# Side-chain edits in a nanobody designed against glutaredoxin

The target was glutaredoxin from Actinomycetota, possibly a single domain of the protein.

Target sequence: MRDGSVMEIVLLSQDHCKWCDDAKAILERITPAYPASFVVVDLDSAAGRELAARGGVLFPPGLFIDGDLFSYGRLSQRKLARELDQQLSNRDQR

Starting nanobody, numbered sequentially along its chain: EVQLVESGGGLVQAGGSLRLSCVASGINSRLDFAAWYRQPPGNERDWVATIRDGRTHYADSVKGRFTVSRDNAKNTLYLQMNSLEPEDTATYYCWDADDPIWGQGTLVTVSS

Computed backbone of the complex, before any changes:
């Protein structure tokens, strides 16, 4: 992770997916509290299917932080916030 | 209606100090998950600091000079700014993740 860079989150999402809708709401709420941004990728697109396969996403939503799988299925705000805290703490060691 | 109001901005000479406040008016806003941002004139908003349940993180440019704290009794978030430099000149905003909302901003001008 580059010094001072924005953490980049990818949400793998599907239509008619309650957990995906919940994940979007969580991301909208908490990413502005961090140097972080997110984009949504349609799981049913070619790029989405490729990312799901490579990342090991078994069911939506999938969430990736800086290219690494963080979780899939129901997103936990508490666990995500803890991970983002950890990423920033790792920067502070430099 | 929940509102965030930043205050404490003003004109200060380089090397000086200021303390900004962010006060939430909502019943459920505790400001225990929040952030400070700043927008220098003519530039985009830059992340300054995060606080979550007492844990704090700072942008490299302010580390060691700025401190975030929270007064639980007053639902108030503070940004203590020391050793101010002209590059710190900006409008400062707070973000409350629990509501979620931005404040209106308070202007800090640091003169050389």
């Amino acid at each position: 992770m580059r010094d001072g860079s924005v953490m980049e989150i990818v949400l793998l999402s599907q239509d008619h997916c309650k957990w995906c809708d919940d994940a979007k709401a969580i991301l909208e709420r908490i990413t502005p509290a961090y140097p972080a941004s997110f984009v949504v990728v349609d799981l049913d697109s070619a790029a989405g299917r490729e990312l799901a396969a490579r990342g090991g996403v078994l069911f939506p939503p999938g969430l990736f932080i800086d290219g690494d799988l963080f979780s899939y299925g129901r997103l936990s705000q508490r666990k995500l916030a803890r991970e983002l805290d950890q990423q920033l703490s790792n920067r502070d060691q430099r | 209606e929940v509102q965030l109001v930043e205050s404490g901005g003003g004109l200060v000479q380089a090397g000086g100090s200021l303390r900004l406040s962010c006060v939430a008016s909502g019943i459920n806003s505790r400001l225990d998950f929040a952030a400070w941002y700043r927008q220098p004139p003519g530039n985009e908003r830059d992340w300054v600091a995060t606080i979550r349940d007492g844990r704090t993180h700072y942008a490299d440019s302010v580390k060691g000079r700025f401190t975030v704290s929270r007064d639980n009794a007053k639902n108030t978030l503070y940004l203590q700014m020391n050793s101010l430099e002209p590059e710190d000149t900006a409008t400062y905003y707070c973000w409350d993740a629990d509501d979620p909302i931005w404040g209106q901003g308070t202007l800090v001008t640091v003169s050389s």

All complexes were modeled, and the binding outcomes drawn from them are predictions rather than measurements.

## Design 1: Phe33Val

With Phe33Val applied in CDR1, binding was predicted to weaken relative to the starting nanobody, the initial baseline. The binder's phenylalanine had rested against the target's Ile30, Ala33 and Tyr34, whereas valine reached only Tyr34. The shorter side chain probably left part of this hydrophobic patch uncovered. The edit was dropped.

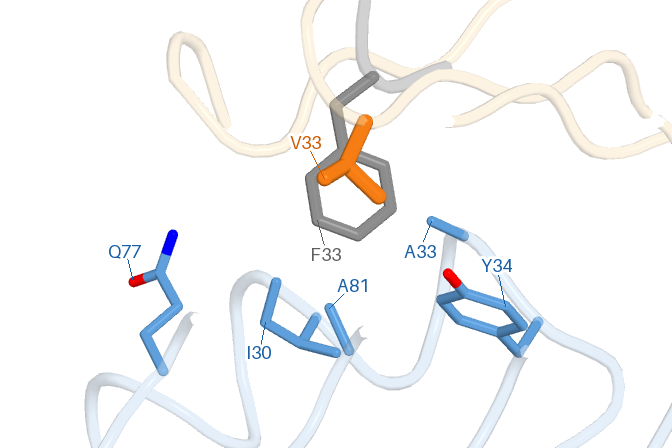
Phe33Val is shown with the old side chain in gray, the new in orange, and target residues, including Ile30, Ala33 and Tyr34, in blue. Here and below, any dashes link polar atoms that lie close in one sampled model; the description keeps to bonds found in a majority of the models.

## Design 2: Tyr58Trp

For Tyr58Trp in CDR2, predicted binding was essentially unaffected. Tyrosine had only grazed the target's Asp92, and tryptophan formed no consistent contact, suggesting a peripheral position. The baseline stood.

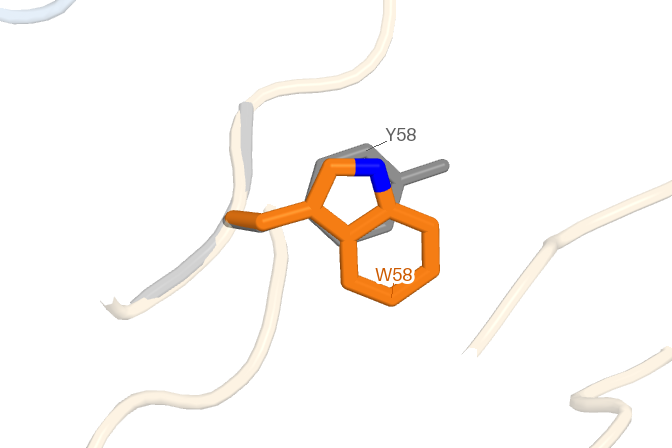
Tyr58Trp is shown with no target residue near enough to draw.

## Design 3: Trp95Leu and Ala97Glu

The variant carrying Trp95Leu and Ala97Glu in CDR3 was expected to bind much less strongly. Tryptophan had hydrogen-bonded to the backbone of the target's Arg29 and lain against Arg29, Pro32 and Ala33. Leucine, lacking both ring and side-chain donor, merely brushed Arg29. The binder adopted a different pose, in which position 97 traded slight contact with Arg29 for a backbone hydrogen bond to the target's Gln77. Either edit could have been responsible, and neither was kept.

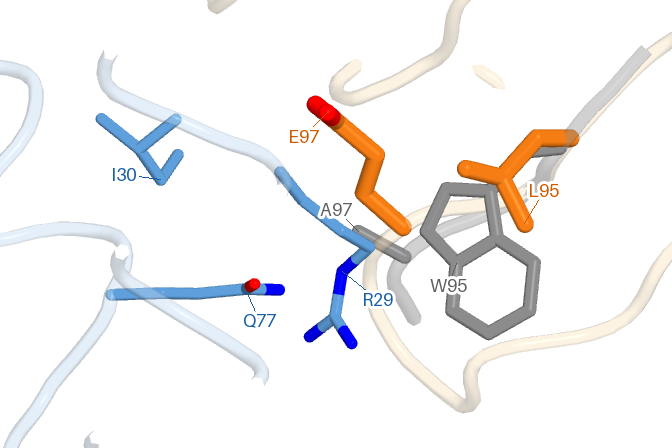
Trp95Leu and Ala97Glu are shown near the target's Arg29, Ile30 and Gln77, with the old binder superimposed on the new pose.

## Design 4: Arg52Ile and Pro100Asp

Once Arg52Ile in CDR2 and Pro100Asp in CDR3 were made, the nanobody was predicted to bind far worse. Arginine had contacted the target's Ala81 and formed a salt bridge with Asp85, while proline had leaned on the target's Arg29. The variant could not be placed reliably, so the loss of a charge pair could not be separated from that of a rigid loop residue. Both edits were discarded.

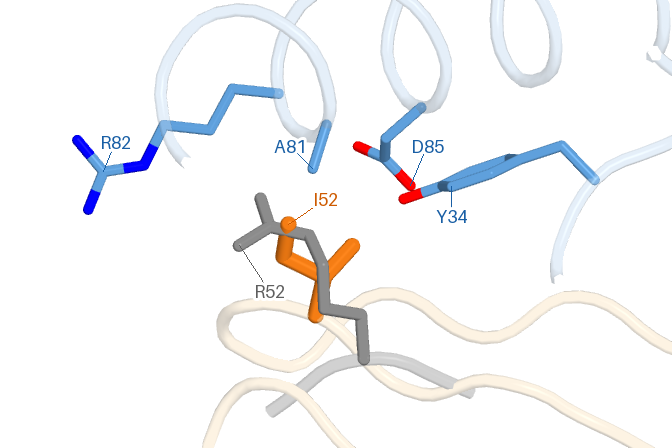
Arg52Ile is shown beside the target's Tyr34, Ala81, Arg82 and Asp85.

## Design 5: Phe33Glu and Trp95Tyr

Phe33Glu and Trp95Tyr were evaluated together, giving a tighter predicted binder than the baseline. Glutamate gave up the target's Ile30 and Ala33 but still touched Tyr34 and added a hydrogen bond to it. Tyrosine, like tryptophan an aromatic donor, preserved the bond to the target's Arg29 backbone and the packing against Pro32 and Ala33, though not against Arg29 itself. Elsewhere, the binder's His57 gained a hydrogen bond to the target's Asp92. Neither edit could be credited from this comparison alone, and the pair became the baseline.

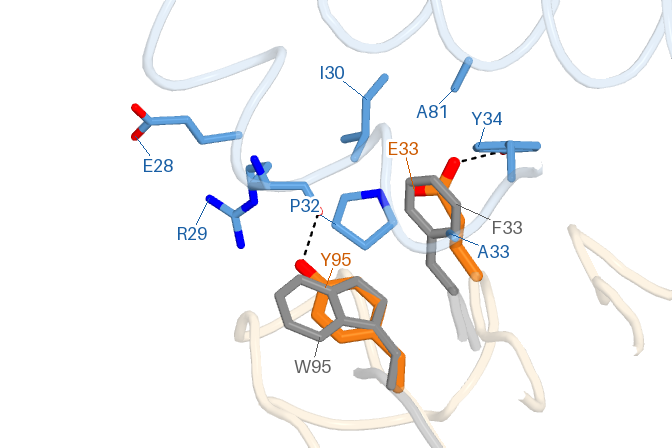
Trp95Tyr and Phe33Glu are shown with the target's Arg29, Ile30, Pro32, Ala33 and Tyr34.

## Design 6: Arg55Ile and Thr56Ile

After Arg55Ile and Thr56Ile in CDR2, computed binding was reduced. Arginine had made a salt bridge with the target's Asp85 and a hydrogen bond with Ser89, but isoleucine only skimmed Asp85. Position 56 lost a marginal contact with the target's Asp92, and the binder's Glu33 disengaged from the target's Tyr34. Hydrocarbon side chains seemed ill suited to this polar face of the helix, and the pair was dropped.

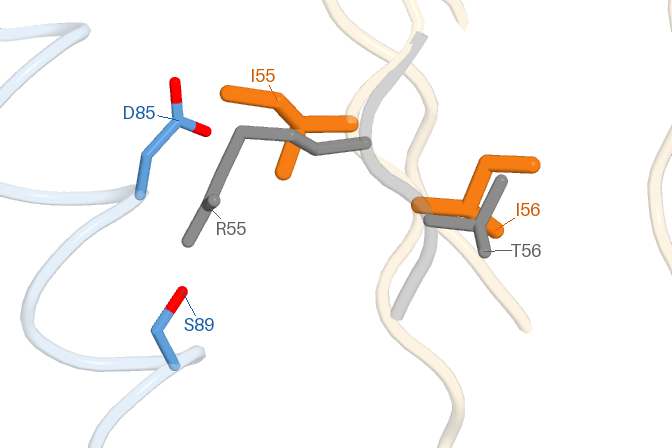
Arg55Ile and Thr56Ile are shown near the target's Asp85 and Ser89.

## Design 7: Tyr95Trp

When Tyr95Trp was applied, predicted binding weakened sharply. Both rings hydrogen-bonded to the target's Arg29 backbone and met Pro32 and Ala33, so the contacts did not explain the difference. The reversion nevertheless isolated position 95, implying that tyrosine had supplied the gain in design 5. Tyr95 was retained.

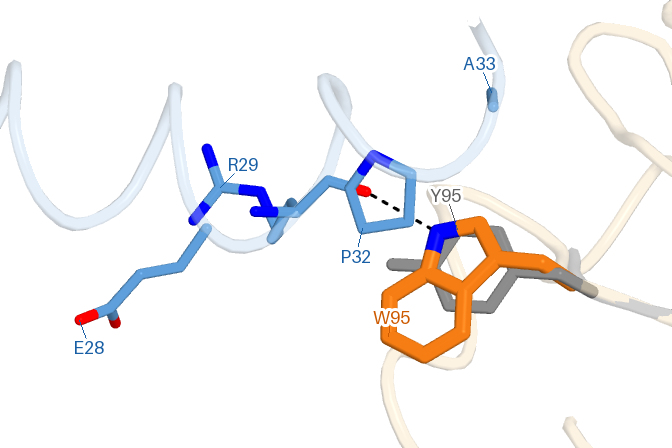
Tyr95Trp is shown with the target's Glu28, Arg29, Pro32 and Ala33.

## Design 8: Arg55Ile

In the case of Arg55Ile alone, modeled binding suffered. The links to the target's Asp85 and Ser89 again gave way to a glancing contact with Asp85, and the binder's Glu33 again left the target's Tyr34. This edit could therefore account for the decline in design 6, plausibly through the lost polar bonds. Arg55 stayed.

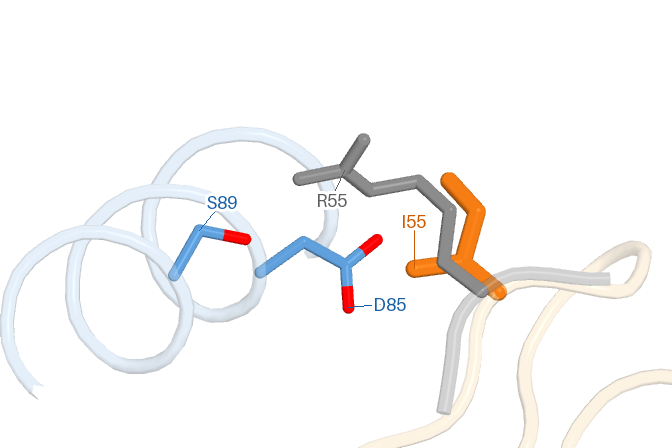
Arg55Ile is shown beside the target's Asp85 and Ser89.

## Design 9: Ala59Tyr and Ala97Asp

The variant with Ala59Tyr in CDR2 and Ala97Asp in CDR3 was expected to bind far less strongly. In the baseline, Ala59 touched the target's Asp3, and Ala97 made a backbone hydrogen bond with the target's Arg29. No dependable arrangement emerged for the variant. Added bulk at 59 or charge at 97 may have been poorly accommodated, and neither edit was adopted.

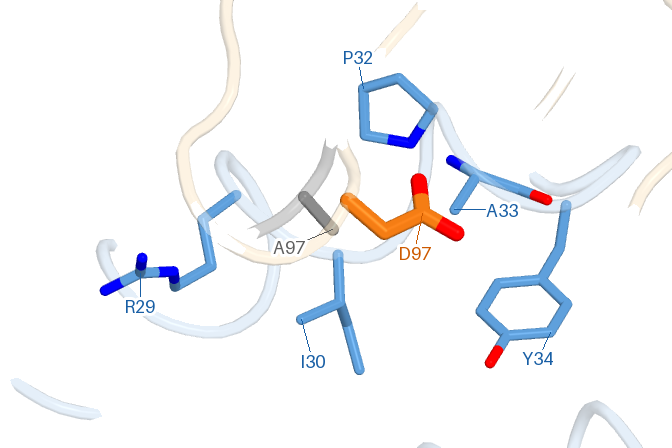
Ala97Asp is shown near the target's Arg29, Ile30 and Ala33, with the variant superimposed on the earlier pose.

## Design 10: Ala97Tyr and Asp99Gly

With Ala97Tyr and Asp99Gly made in CDR3, the nanobody was predicted to bind much worse. Ala97 had supplied its backbone bond to the target's Arg29, which Asp99 had touched only lightly. The variant's position on the target was uncertain. A large ring might have crowded the interface, or glycine might have loosened the loop. The baseline was kept.

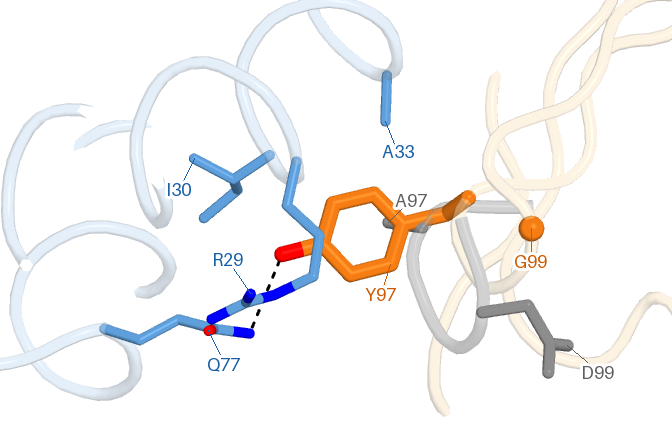
Ala97Tyr and Asp99Gly are shown with the target's Arg29, Ile30, Ala33 and Gln77.

## Design 11: Glu33Phe

Glu33Phe was evaluated next and yielded a tighter predicted binder than the baseline. Phenylalanine exchanged the hydrogen bond to the target's Tyr34 for renewed packing across Ile30, Ala33 and Tyr34. The binder's Trp47 also regained the target's Tyr34, although its Arg55 lost the salt bridge to Asp85. Covering the hydrophobic patch apparently outweighed these polar bonds, so design 5 had probably improved despite its glutamate. Phe33 with Tyr95 became the baseline.

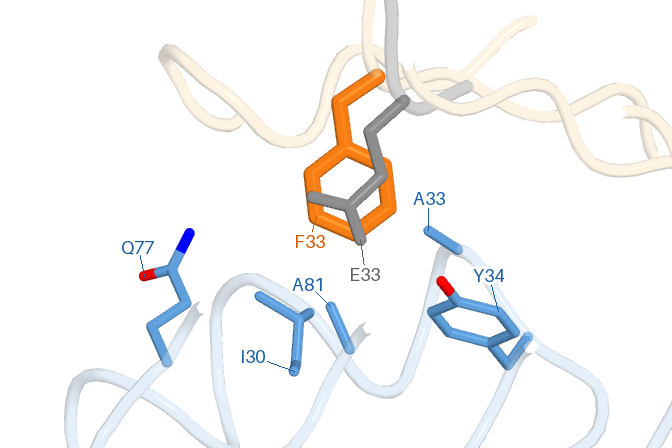
Glu33Phe is shown against the target's Ile30, Ala33 and Tyr34.

## Design 12: Thr50Met

Following Thr50Met in CDR2, computed binding was about the same. Threonine had hydrogen-bonded to the target's Ala33 backbone and touched Tyr34; methionine lay against both residues without that bond. The binder's Trp47 now bonded to the same backbone, while its Tyr37 lost a bond to the target's Tyr34 backbone. These and other shifts appeared to cancel, and Thr50 remained.

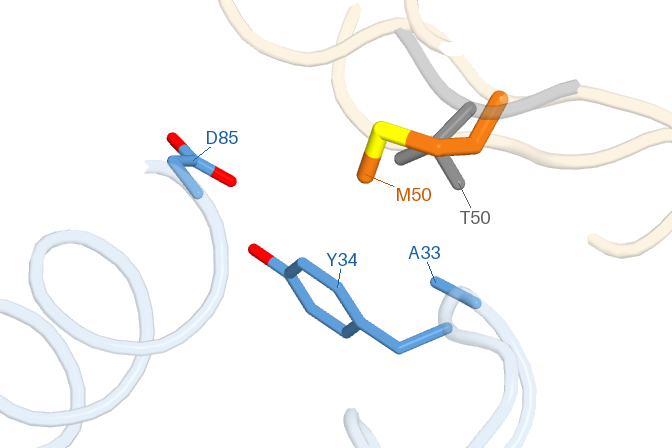
Thr50Met is shown with the target's Ala33, Tyr34 and Asp85.

## Design 13: Arg52Leu

When Arg52Leu was introduced, binding was predicted to weaken greatly. Leucine kept contact with the target's Ala81 and lay against Asp85, but could not pair with its carboxylate. The binder's Arg55 recovered a salt bridge to Asp85, evidently without compensating. As design 4 had hinted, position 52 itself seemed to need the positive charge. The edit was rejected.

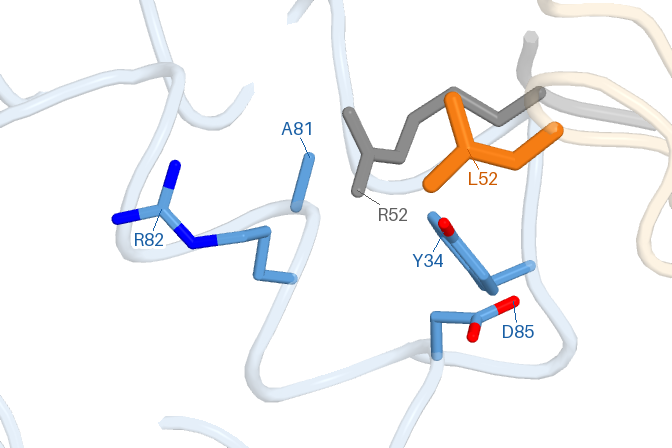
Arg52Leu is shown beside the target's Tyr34, Ala81, Arg82 and Asp85.

## Design 14: Phe33Ala and Thr50Ser

For Phe33Ala combined with Thr50Ser, modeled binding suffered heavily. Alanine held none of phenylalanine's contacts with the target's Ile30, Ala33 and Tyr34. Serine kept the bond to the target's Ala33 backbone but no longer reached Tyr34, and the binder's Trp47 lost the target's Tyr34 and Leu88. Together the smaller side chains probably hollowed out the hydrophobic center of the interface. Neither was carried forward.

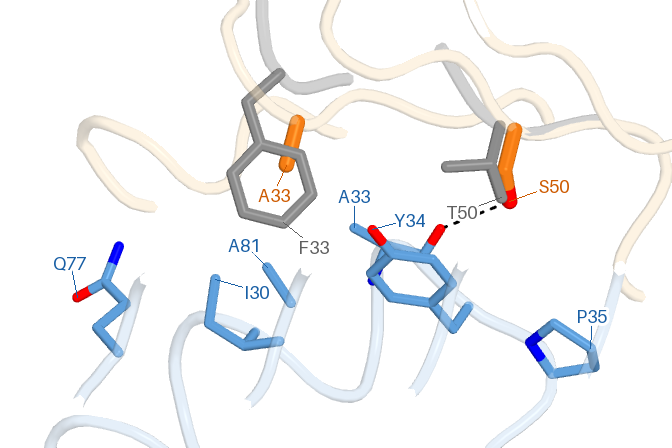
Phe33Ala and Thr50Ser are shown near the target's Ile30, Ala33, Tyr34 and Pro35.

## Design 15: Ala97Ser

The Ala97Ser variant was expected to bind about as strongly as the baseline. Alanine had made only faint contact with the target's Arg29 and Ala33, whereas serine hydrogen-bonded to the Arg29 backbone. The small hydroxyl seemed to fit, though its bond may only have replaced one to water. Ala97 was retained.

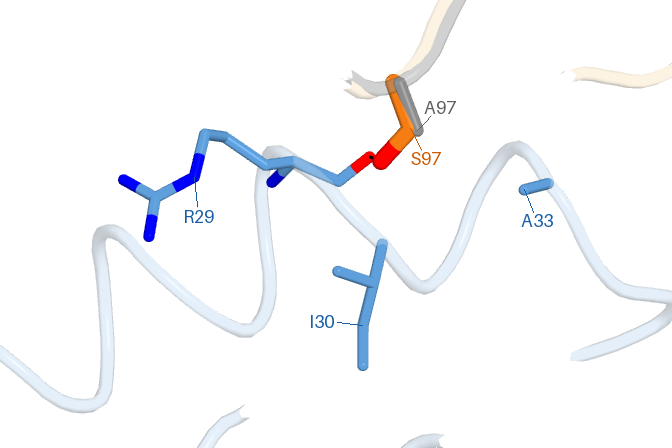
Ala97Ser is shown with the target's Arg29, Ile30 and Ala33.

## Design 16: Arg55Lys and Tyr95Asn

Once Arg55Lys and Tyr95Asn were made, the nanobody was predicted to bind far worse. Arg55 had been only marginally in contact with the target's Asp85, whereas Tyr95 had bonded to the target's Arg29 backbone and covered Pro32 and Ala33. The variant had no trustworthy placement. Because lysine conserved the charge, losing the ring was the likelier cause, although neither edit was tested alone. Both were dropped.

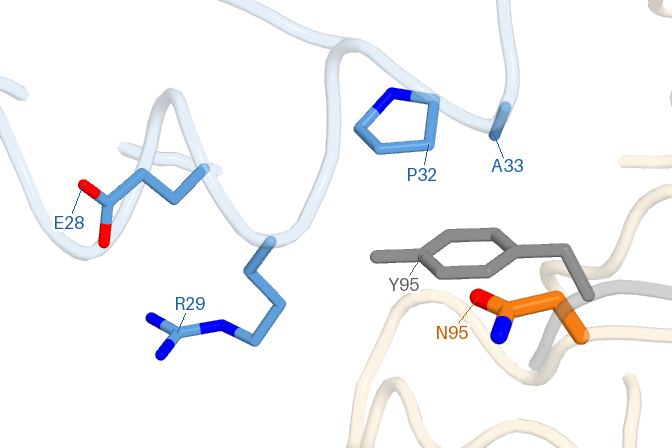
Tyr95Asn is shown near the target's Glu28, Arg29, Pro32 and Ala33.

## What the predictions favored

The best design overall was design 11, which differed from the starting nanobody only by Trp95Tyr. It was predicted to bind better than the start, with a confidently modeled interface.

Final sequence: EVQLVESGGGLVQAGGSLRLSCVASGINSRLDFAAWYRQPPGNERDWVATIRDGRTHYADSVKGRFTVSRDNAKNTLYLQMNSLEPEDTATYYCYDADDPIWGQGTLVTVSS

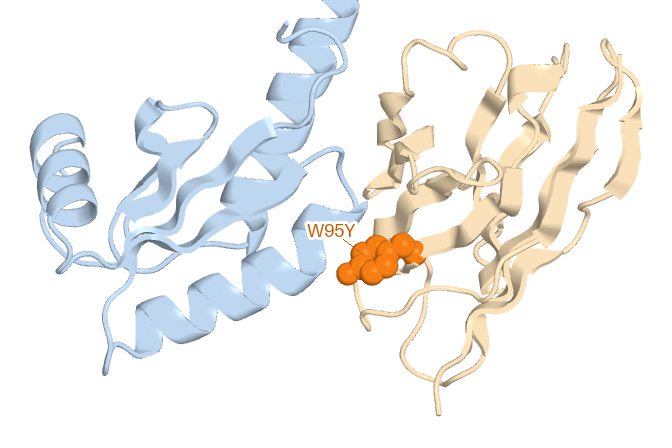
The final complex is shown with the target in pale blue, the binder in pale orange and the altered side chain, Tyr95, as orange spheres.

Against the target's segment from Arg29 to Pro35, the predictions favored aromatic side chains. The binder's Phe33 covered the hydrophobic patch better than valine or glutamate, and Tyr95 bonded to the target's backbone while outperforming tryptophan. Framework residues Tyr37 and Trp47, never edited, added backbone bonds and packing, respectively. Position 50 accepted threonine or methionine.

Along the target's helix bearing Asp85 and Asp92, the predictions favored positive and polar partners. The binder's Arg52 mattered most among those tested, supported by the unedited His57 and Lys63. Arginine was also preferred to isoleucine at 55, although its salt bridge came and went.

The predictions argued against shrinking binder position 33, removing the ring at 95, or placing aliphatic residues at 52 or 55. Position 97 tolerated alanine or serine, while bulky or acidic residues there appeared only in paired edits with much weaker predicted binding.